Researcher: The target is a protein of the HicB family toxin-antitoxin system from Actinomycetes.

Target sequence: MKKTYEAVVERDGRFWLIHVPAVDRWTQARHLREIDTMARDLVAVMLDIEPETITINIELRLPEDVTRHLSEAKRLREAAAKANSAAAKESRAAARALADQGLPLRDIGAALGISHQRAAQLLDKSA

Starting binder: SKRKKIQKYILRLLKRQKDGFGPKTIEKVLKAFFPDNASEELIEYLVNSDLSPEELYEIILEAIQ

In silico complex, binder last:
């Protein structure tokens, strides 16, 4: 049965410092792709267990300014998704308003600058 | 023994890192694995020295005897 160990990773000069809290020991890697191997070897030696029984969960700690940029990018992507959802709602409302006035799909599409197929999609609550 | 196995792993790690070691790595490894031999003077010397991995290995090996 495999057991999962956390490996906390941070930059250390040209290298990555790896801390495994469960054994309270450190190792290092040259490249991010080596972290799993290096952490696994450390746990295997410290606990005297087979490497195949070890799962490593990597927690990469980036510099504060990098983390701040990534968080802002995530926030902006979420805001864009919300704005796109709101715009889609308004488009459906516009199509519905024209339909309620009796316009056929071809005229609704023309008025909204879209195909009549797209206008039908906006009006179809079952799609 | 278990202690001897751990020392062998650490010395193997030191030898595998051809491009040297990060300064935090040197300090953490020495303090964790060789606490009785990890003087601040030794750590400061090793961190501030422009030594090859082979030179670091030999110095650490000598210091832990």
């Amino acid at each position: 049965m495999k057991k999962t160990y956390e490996a906390v990773v941070e930059r250390d000069g040209r290298f990555w410092l790896i801390h495994v809290p469960a054994v309270d020991r450190w190792t290092q890697a040259r490249h991010l792709r080596e972290i799993d191997t290096m952490a696994r070897d450390l746990v295997a030696v410290m606990l005297d267990i087979e490497p195949e029984t070890i799962t490593i969960n990597i927690e990469l700690r980036l510099p504060e300014d990098v983390t701040r940029h990534l968080s802002e990018a995530k926030r902006l992507r979420e805001a864009a998704a919300k704005a796109n959802s709101a715009a889609a709602k308004e488009s459906r409302a516009a199509a519905r308003a024209l339909a309620d006035q009796g316009l056929p799909l071809r005229d609704i599409g023309a008025a909204l600058g879209i195909s009549h197929q797209r206008a039908a999609q906006l009006l179809d609550k079952s799609a | 023994s278990k202690r001897k196995k751990i020392q062998k792993y650490i010395l193997r790690l030191l030898k595998r890192q051809k491009d040297g070691f990060g300064p935090k790595t040197i300090e953490k490894v020495l303090k964790a694995f060789f606490p009785d031999n990890a003087s601040e003077e030794l750590i400061e010397y090793l961190v501030n020295s422009d030594l090859s991995p082979e030179e670091l290995y030999e110095i650490i090996l000598e210091a832990i005897q």

Every structure and binding outcome here comes from computation, with no experimental measurement behind it.

The first mutant is V29Q + A32S, written V29->Q + A32->S, in the binder's second helix. V29 grazes target W26, and A32 rests on target R25 and W26. Does predicted binding weaken or strengthen?

Modeller: It weakens, and no reliable pose emerges. Both swaps add polarity beside the tryptophan, which may prefer nonpolar neighbours. The starting binder stays.

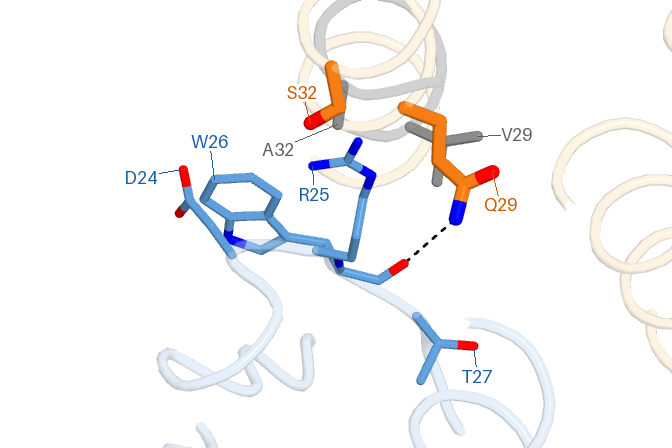
V29->Q + A32->S near target R25 and W26, with old side chains gray, new ones orange and target residues blue. Each close-up shows one of several predicted models, with close polar atoms joined by dashes; some don't hold up in repeat predictions, and the text doesn't count them.

Researcher: Binder I6, in the first helix, lies against target M46, and Q17, in the following loop, hydrogen-bonds to target Q28. True or false: I6->V + Q17->F would favor predicted binding.

Modeller: True, and both carry forward. V6 only brushes target V45 and M46, but F17 spreads over target F15, Q28, A29, R30 and M38. Binder R12 gains a salt bridge with target D41, and R16 meets M38. The ring's broad coverage probably helps, though neither swap appears alone.

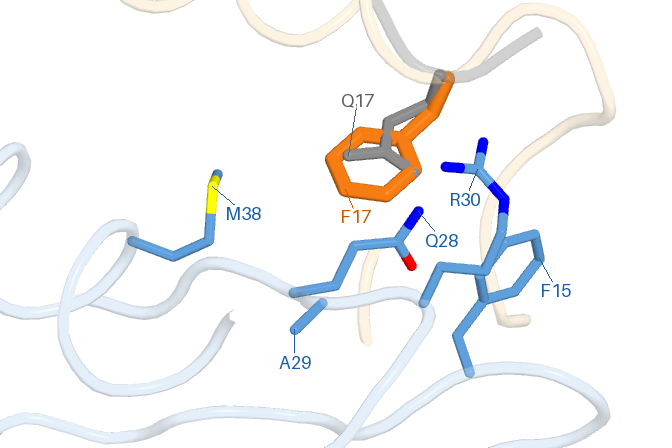
Q17->F among target F15, Q28, A29, R30 and M38.

Researcher: Binder L13 skims target T27 and M38, and loop residue F21 leans on target Q28. Might L13->S + F21->I make a weaker binder?

Modeller: Yes, weaker in the prediction, with its placement uncertain. Both side chains shrink, and serine gives up a hydrophobic group at the interface, a possible cost.

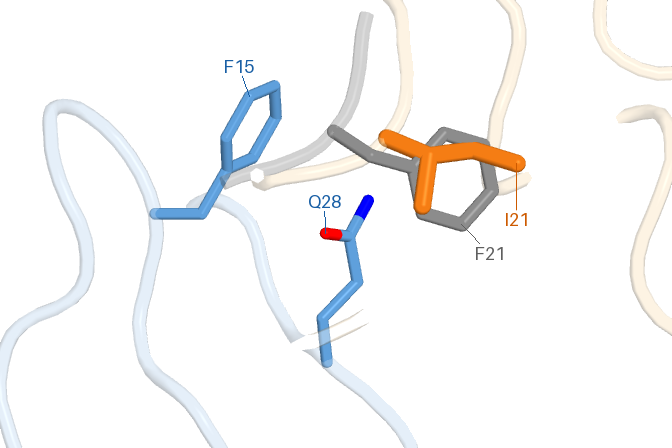
F21->I beside target F15 and Q28.

Researcher: Tell me whether R12->Q + A32->L affects binding. Binder R12 pairs with target D41, and A32 sits against target R25 and W26.

Modeller: It seems to: predicted binding weakens, leaving no dependable pose. Glutamine lacks the charge for a salt bridge. Serine and leucine at 32 have both been in losing mutants, so that spot may be tight.

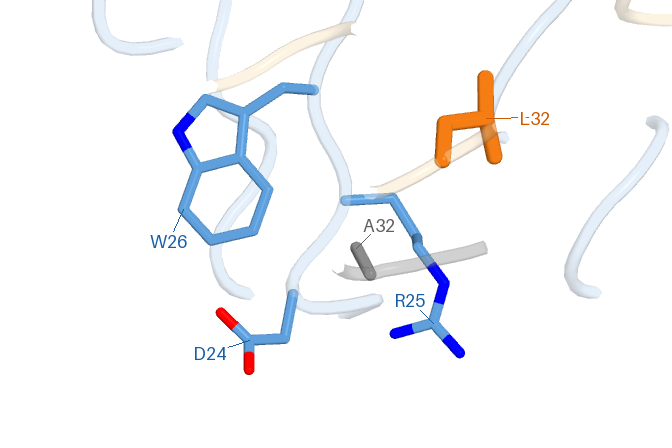
A32->L near target R25 and W26, overlaid on the earlier design's pose.

Researcher: Binder F17 covers the patch around target M38, G22 makes a backbone hydrogen bond to target Q28, and second-helix F33 touches target R25 and M46. Which way does F17->R + G22->P + F33->Y move binding?

Modeller: Predicted binding falls sharply, and the docking is unresolved. Proline has no backbone NH to donate, and arginine would put positive charge near target R30. Either could hurt, as could tyrosine's hydroxyl.

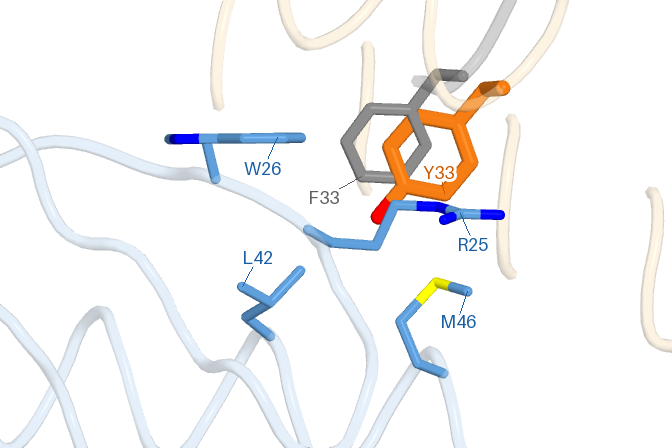
F33->Y near target R25, W26, L42 and M46.

Researcher: Binder Y9, in the first helix, hydrogen-bonds to target T27 and lies on D41, L42 and V45, while binder R12 bridges to D41. True or false: Y9->F + R12->V would favor binding.

Modeller: False; it is predicted to disfavor binding heavily, with no credible pose. The hydroxyl and the positive charge both vanish, presumably taking their polar bonds along.

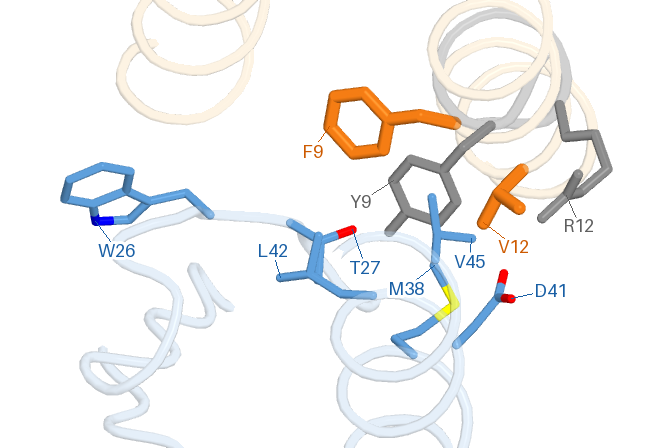
Y9->F + R12->V near target T27, D41, L42 and V45, overlaid on the earlier design's pose.

Researcher: Binder F21 contacts target Q28, and F33 contacts target R25 and M46. Is F21->N + F33->V a weaker binder?

Modeller: Yes, far weaker by prediction, and it can't be placed with confidence. Losing both rings may strip away interface packing or loosen the binder's own fold.

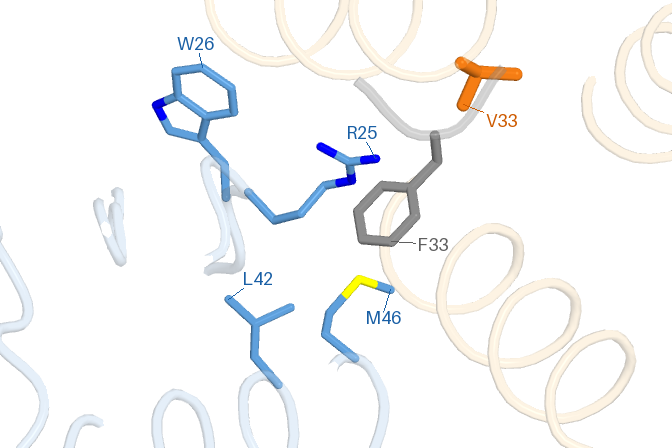
F33->V near target R25, W26, L42 and M46.

Researcher: First-helix K5 and R12 form salt bridges with target D48 and D41, respectively. Tell me whether K5->H + R12->K matters.

Modeller: It seems to: modelled binding weakens and the pose is in doubt. Histidine is mostly neutral, and lysine has less reach than arginine, so both pairings could suffer.

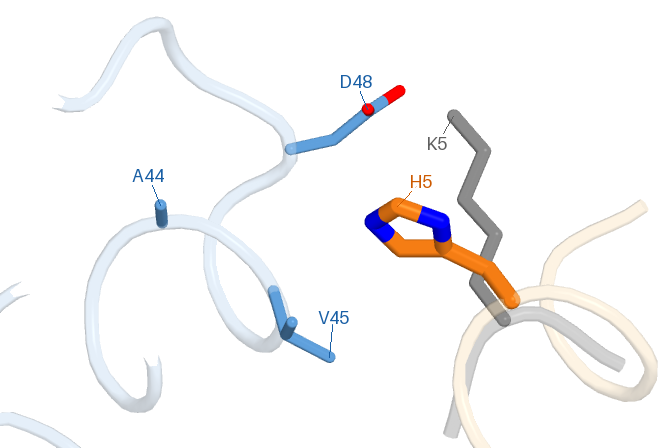
K5->H near target A44, V45 and D48.

Researcher: Binder loop residue D19 pairs with target R14 and R30, bonds to R14 through the backbone and touches F15. Binder G22 bonds to target Q28, and P23, starting the second helix, grazes target D12. Does D19->R + G22->N + P23->H weaken or strengthen the association?

Modeller: It weakens it greatly in the prediction, and no convincing complex forms. Arginine facing the target's arginines probably turns attraction into repulsion, and the turn may need its glycine and proline.

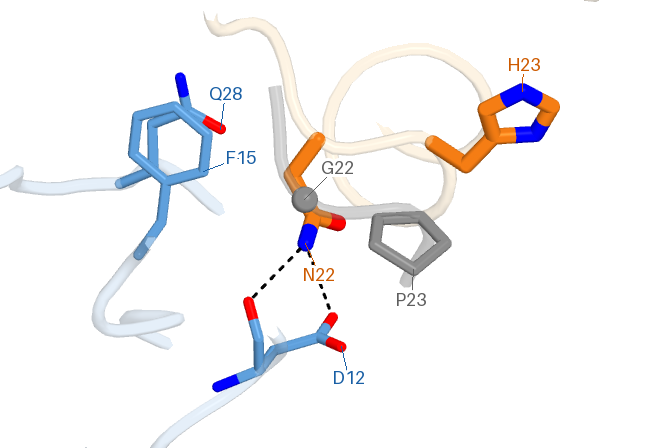
G22->N + P23->H near target D12, F15 and Q28.

Researcher: Binder K2 hydrogen-bonds to the backbone of target M46. Binder E27 and L42, in the second and third helices, have no lasting target contact. True or false: K2->E + E27->R + L42->Y would improve on the best design so far.

Modeller: True, as predicted, and all three are kept. E2 forms a salt bridge with target R25, while R27 and Y42 stay out of contact. Binder K5 trades target D48 for M46, and V6 reaches R25. Binder Y9 loses its packing on target D41, and binder T25 its hydrogen bond to Q28. The new charge pair may help, but indirect effects could too.

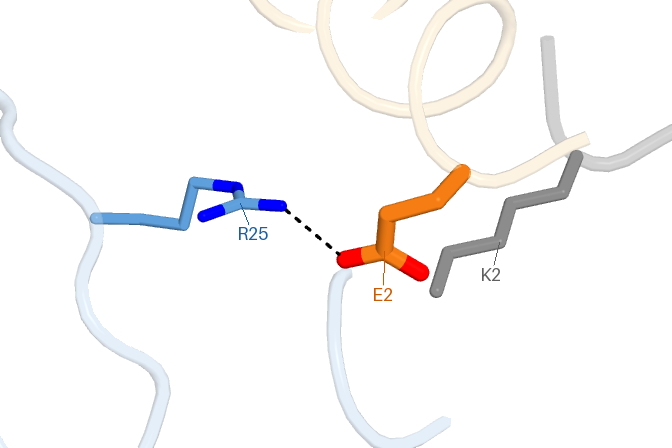
K2->E beside target R25, with the old binder overlaid on the new pose.

Researcher: Binder R12 pairs with target D41. Second-helix K24 pairs with target E10, makes a backbone bond to D12 and lies along D12 and L17. Might R12->K + K24->P bind more weakly?

Modeller: Yes, much more weakly in the model, without a settled pose. Proline offers neither the charge nor the backbone NH, which likely undoes the grip on this strand.

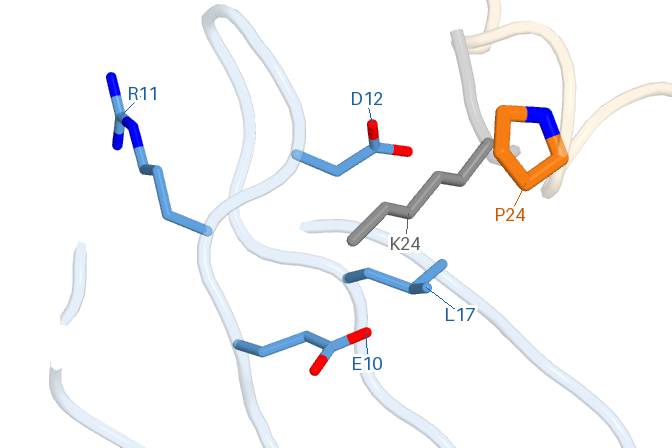
K24->P near target E10, R11, D12 and L17.

Researcher: Tell me whether D19->M + K24->H affects binding. Binder D19 engages target R14 and R30, and K24 engages target E10, D12 and L17.

Modeller: It seems to: predicted binding drops steeply, with no trustworthy arrangement. Both swaps remove a charge that complements the target, which plausibly explains it.

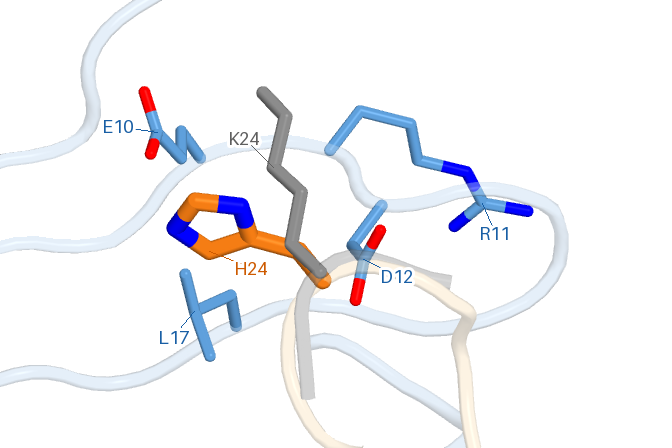
K24->H near target E10, R11, D12 and L17.

Researcher: Binder Y9 now hydrogen-bonds to target T27 and rests on T27, L42, V45 and M46, while F21 leans on target Q28. Does Y9->K + F21->I weaken or strengthen binding?

Modeller: It strengthens predicted binding greatly, and both swaps carry forward. K9 lies across target V45 and M46, hydrogen-bonds to the M46 backbone and forms a salt bridge with D48. I21 still touches Q28. Binder I10 gains target R25, and L13 gains target L42 and V45, while E2 and K5 let go of R25 and M46. Lysine's nonpolar stem and charged tip appear to suit a hydrophobic patch edged by an acid. Since F21->I also featured in a losing mutant, L13->S may have been the problem there.

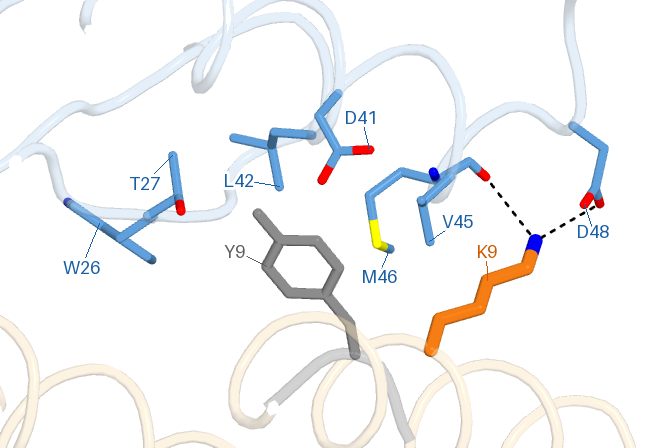
Y9->K near target T27, L42, V45, M46 and D48.

Researcher: Binder loop residue K18 lies against target R30, and P23 against target D12. True or false: K18->P + P23->K would favor binding.

Modeller: False; the prediction is far worse, and the pose is unreliable. Adding one proline and removing another could distort the loop and the start of the second helix.

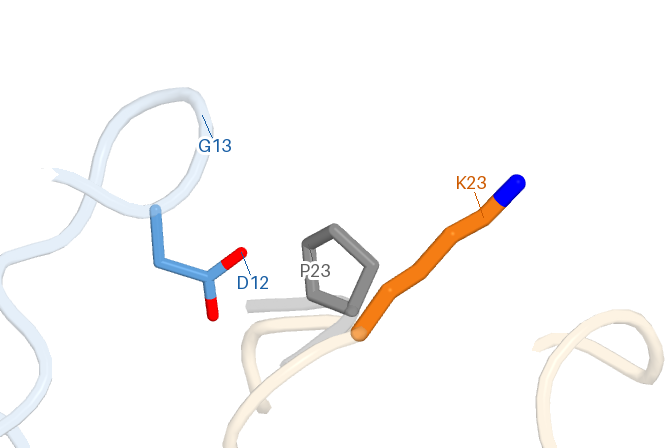
P23->K beside target D12 and G13.

Researcher: Binder P23 touches target D12, while D36, in a later loop, makes no steady contact. Is P23->K + D36->K a weaker binder?

Modeller: Yes, predicted to be far weaker, again with uncertain docking. The shared P23->K is the natural suspect. Proline's support for the helix start may matter more than a positive charge near D12.

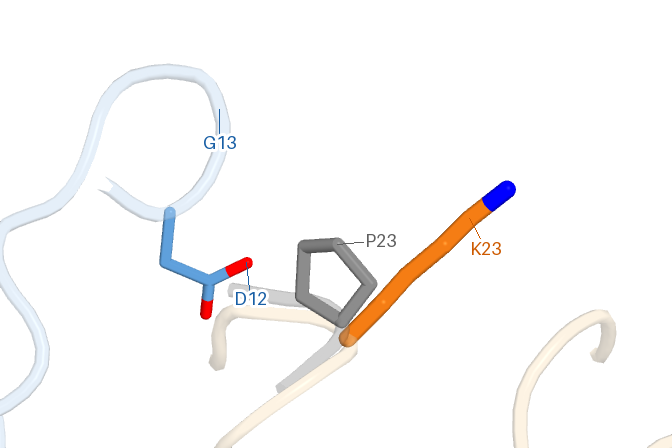
P23->K next to target D12 and G13.

Researcher: Binder K9 engages target V45, M46 and D48, and fourth-helix L61 has no regular target contact. Tell me whether K9->Y + L61->K changes binding.

Modeller: It seems to: computed binding weakens. Y9 bonds to target T27 and covers T27, D41, L42, V45 and M46, and K61 stays clear. Binder E2 and K5 regain their earlier contacts, but I10 and L13 lose their recent ones. Tyrosine touches more yet may keep L13 from seating. That supports lysine at 9, although L61->K could contribute.

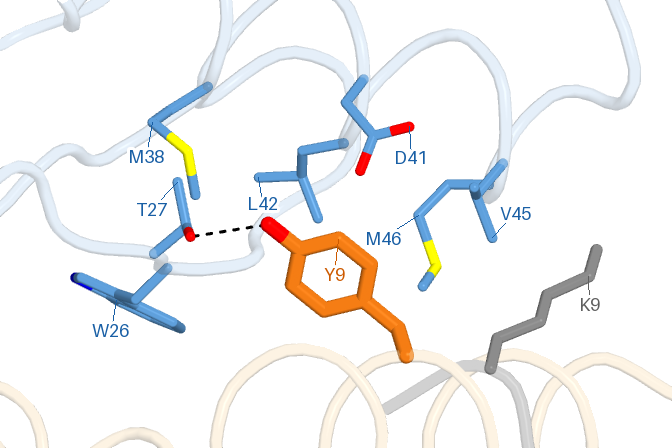
K9->Y near target T27, D41, L42, V45 and M46.

Researcher: Binder K9 reaches target V45, M46 and D48, R16 pairs with target D41, and G22 bonds to target Q28. Which way does K9->G + R16->K + G22->A move binding?

Modeller: Far down, the prediction says, with no clear pose. Glycine forfeits K9's side-chain contacts and may weaken the helix. Lysine at 16 may reach D41 poorly, and even alanine could crowd position 22.

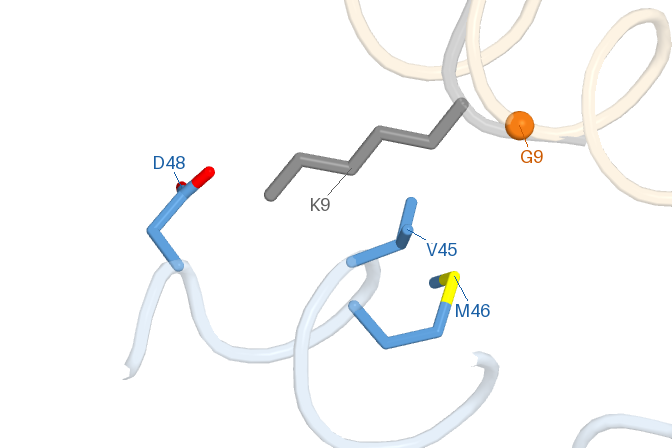
K9->G near target V45, M46 and D48, overlaid on the earlier design's pose.

Researcher: Binder V6 lightly touches target R25 and M46, and L13 nestles against target L42 and V45. True or false: V6->M + L13->Y would favor binding.

Modeller: False; predicted binding is much poorer, and the placement doubtful. Both side chains grow, possibly prying the helices apart. With serine and tyrosine both in losing mutants, position 13 may need leucine's fit.

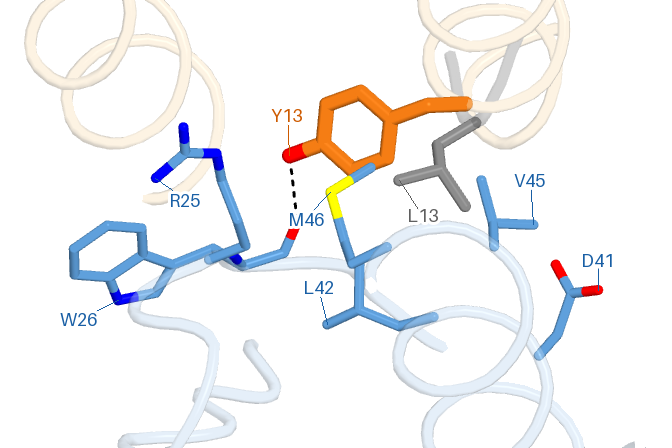
L13->Y near target D41, L42, V45 and M46.

Researcher: Which design is best overall, and what does this target want?

Modeller: The best carries K2->E + I6->V + Y9->K + Q17->F + F21->I + E27->R + L42->Y. Its predicted binding is far better than the starting binder's, and its modelled interface is confident.

Final binder: SERKKVQKKILRLLKRFKDGIGPKTIRKVLKAFFPDNASEEYIEYLVNSDLSPEELYEIILEAIQ

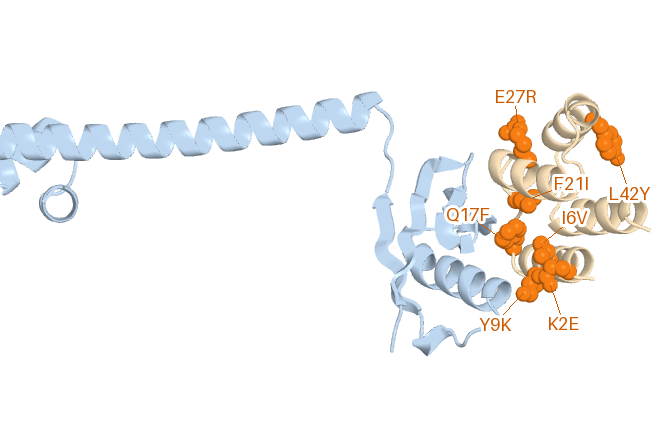
The final complex, with the target pale blue, the binder pale orange and side chains that differ from the start as orange spheres.

Modeller: In the binder's first helix, the predictions favor lysine at 9, crossing target V45 and M46 to D48, leucine at 13 against target L42 and V45, and arginine at 16 facing D41. Binder I10 and R12 add packing on target R25 and V45.

In the loop, they favor an aromatic ring at 17 over target T27, Q28 and M38, an acid at 19 for target R30, and glycines at 20 and 22, whose backbones bond to Q28, flanking a hydrophobic residue at 21.

In the second helix, they favor proline at 23, lysine at 24 for target E10, threonine at 25 bonding to target D12 and Q28, and lysine at 28 against target W26.

They disfavor removing or reversing the charges at 19 and 24, replacing G22 or P23, adding prolines around the loop, and much more or less bulk at 13. Because the swaps always come in groups, each single-position preference remains an inference.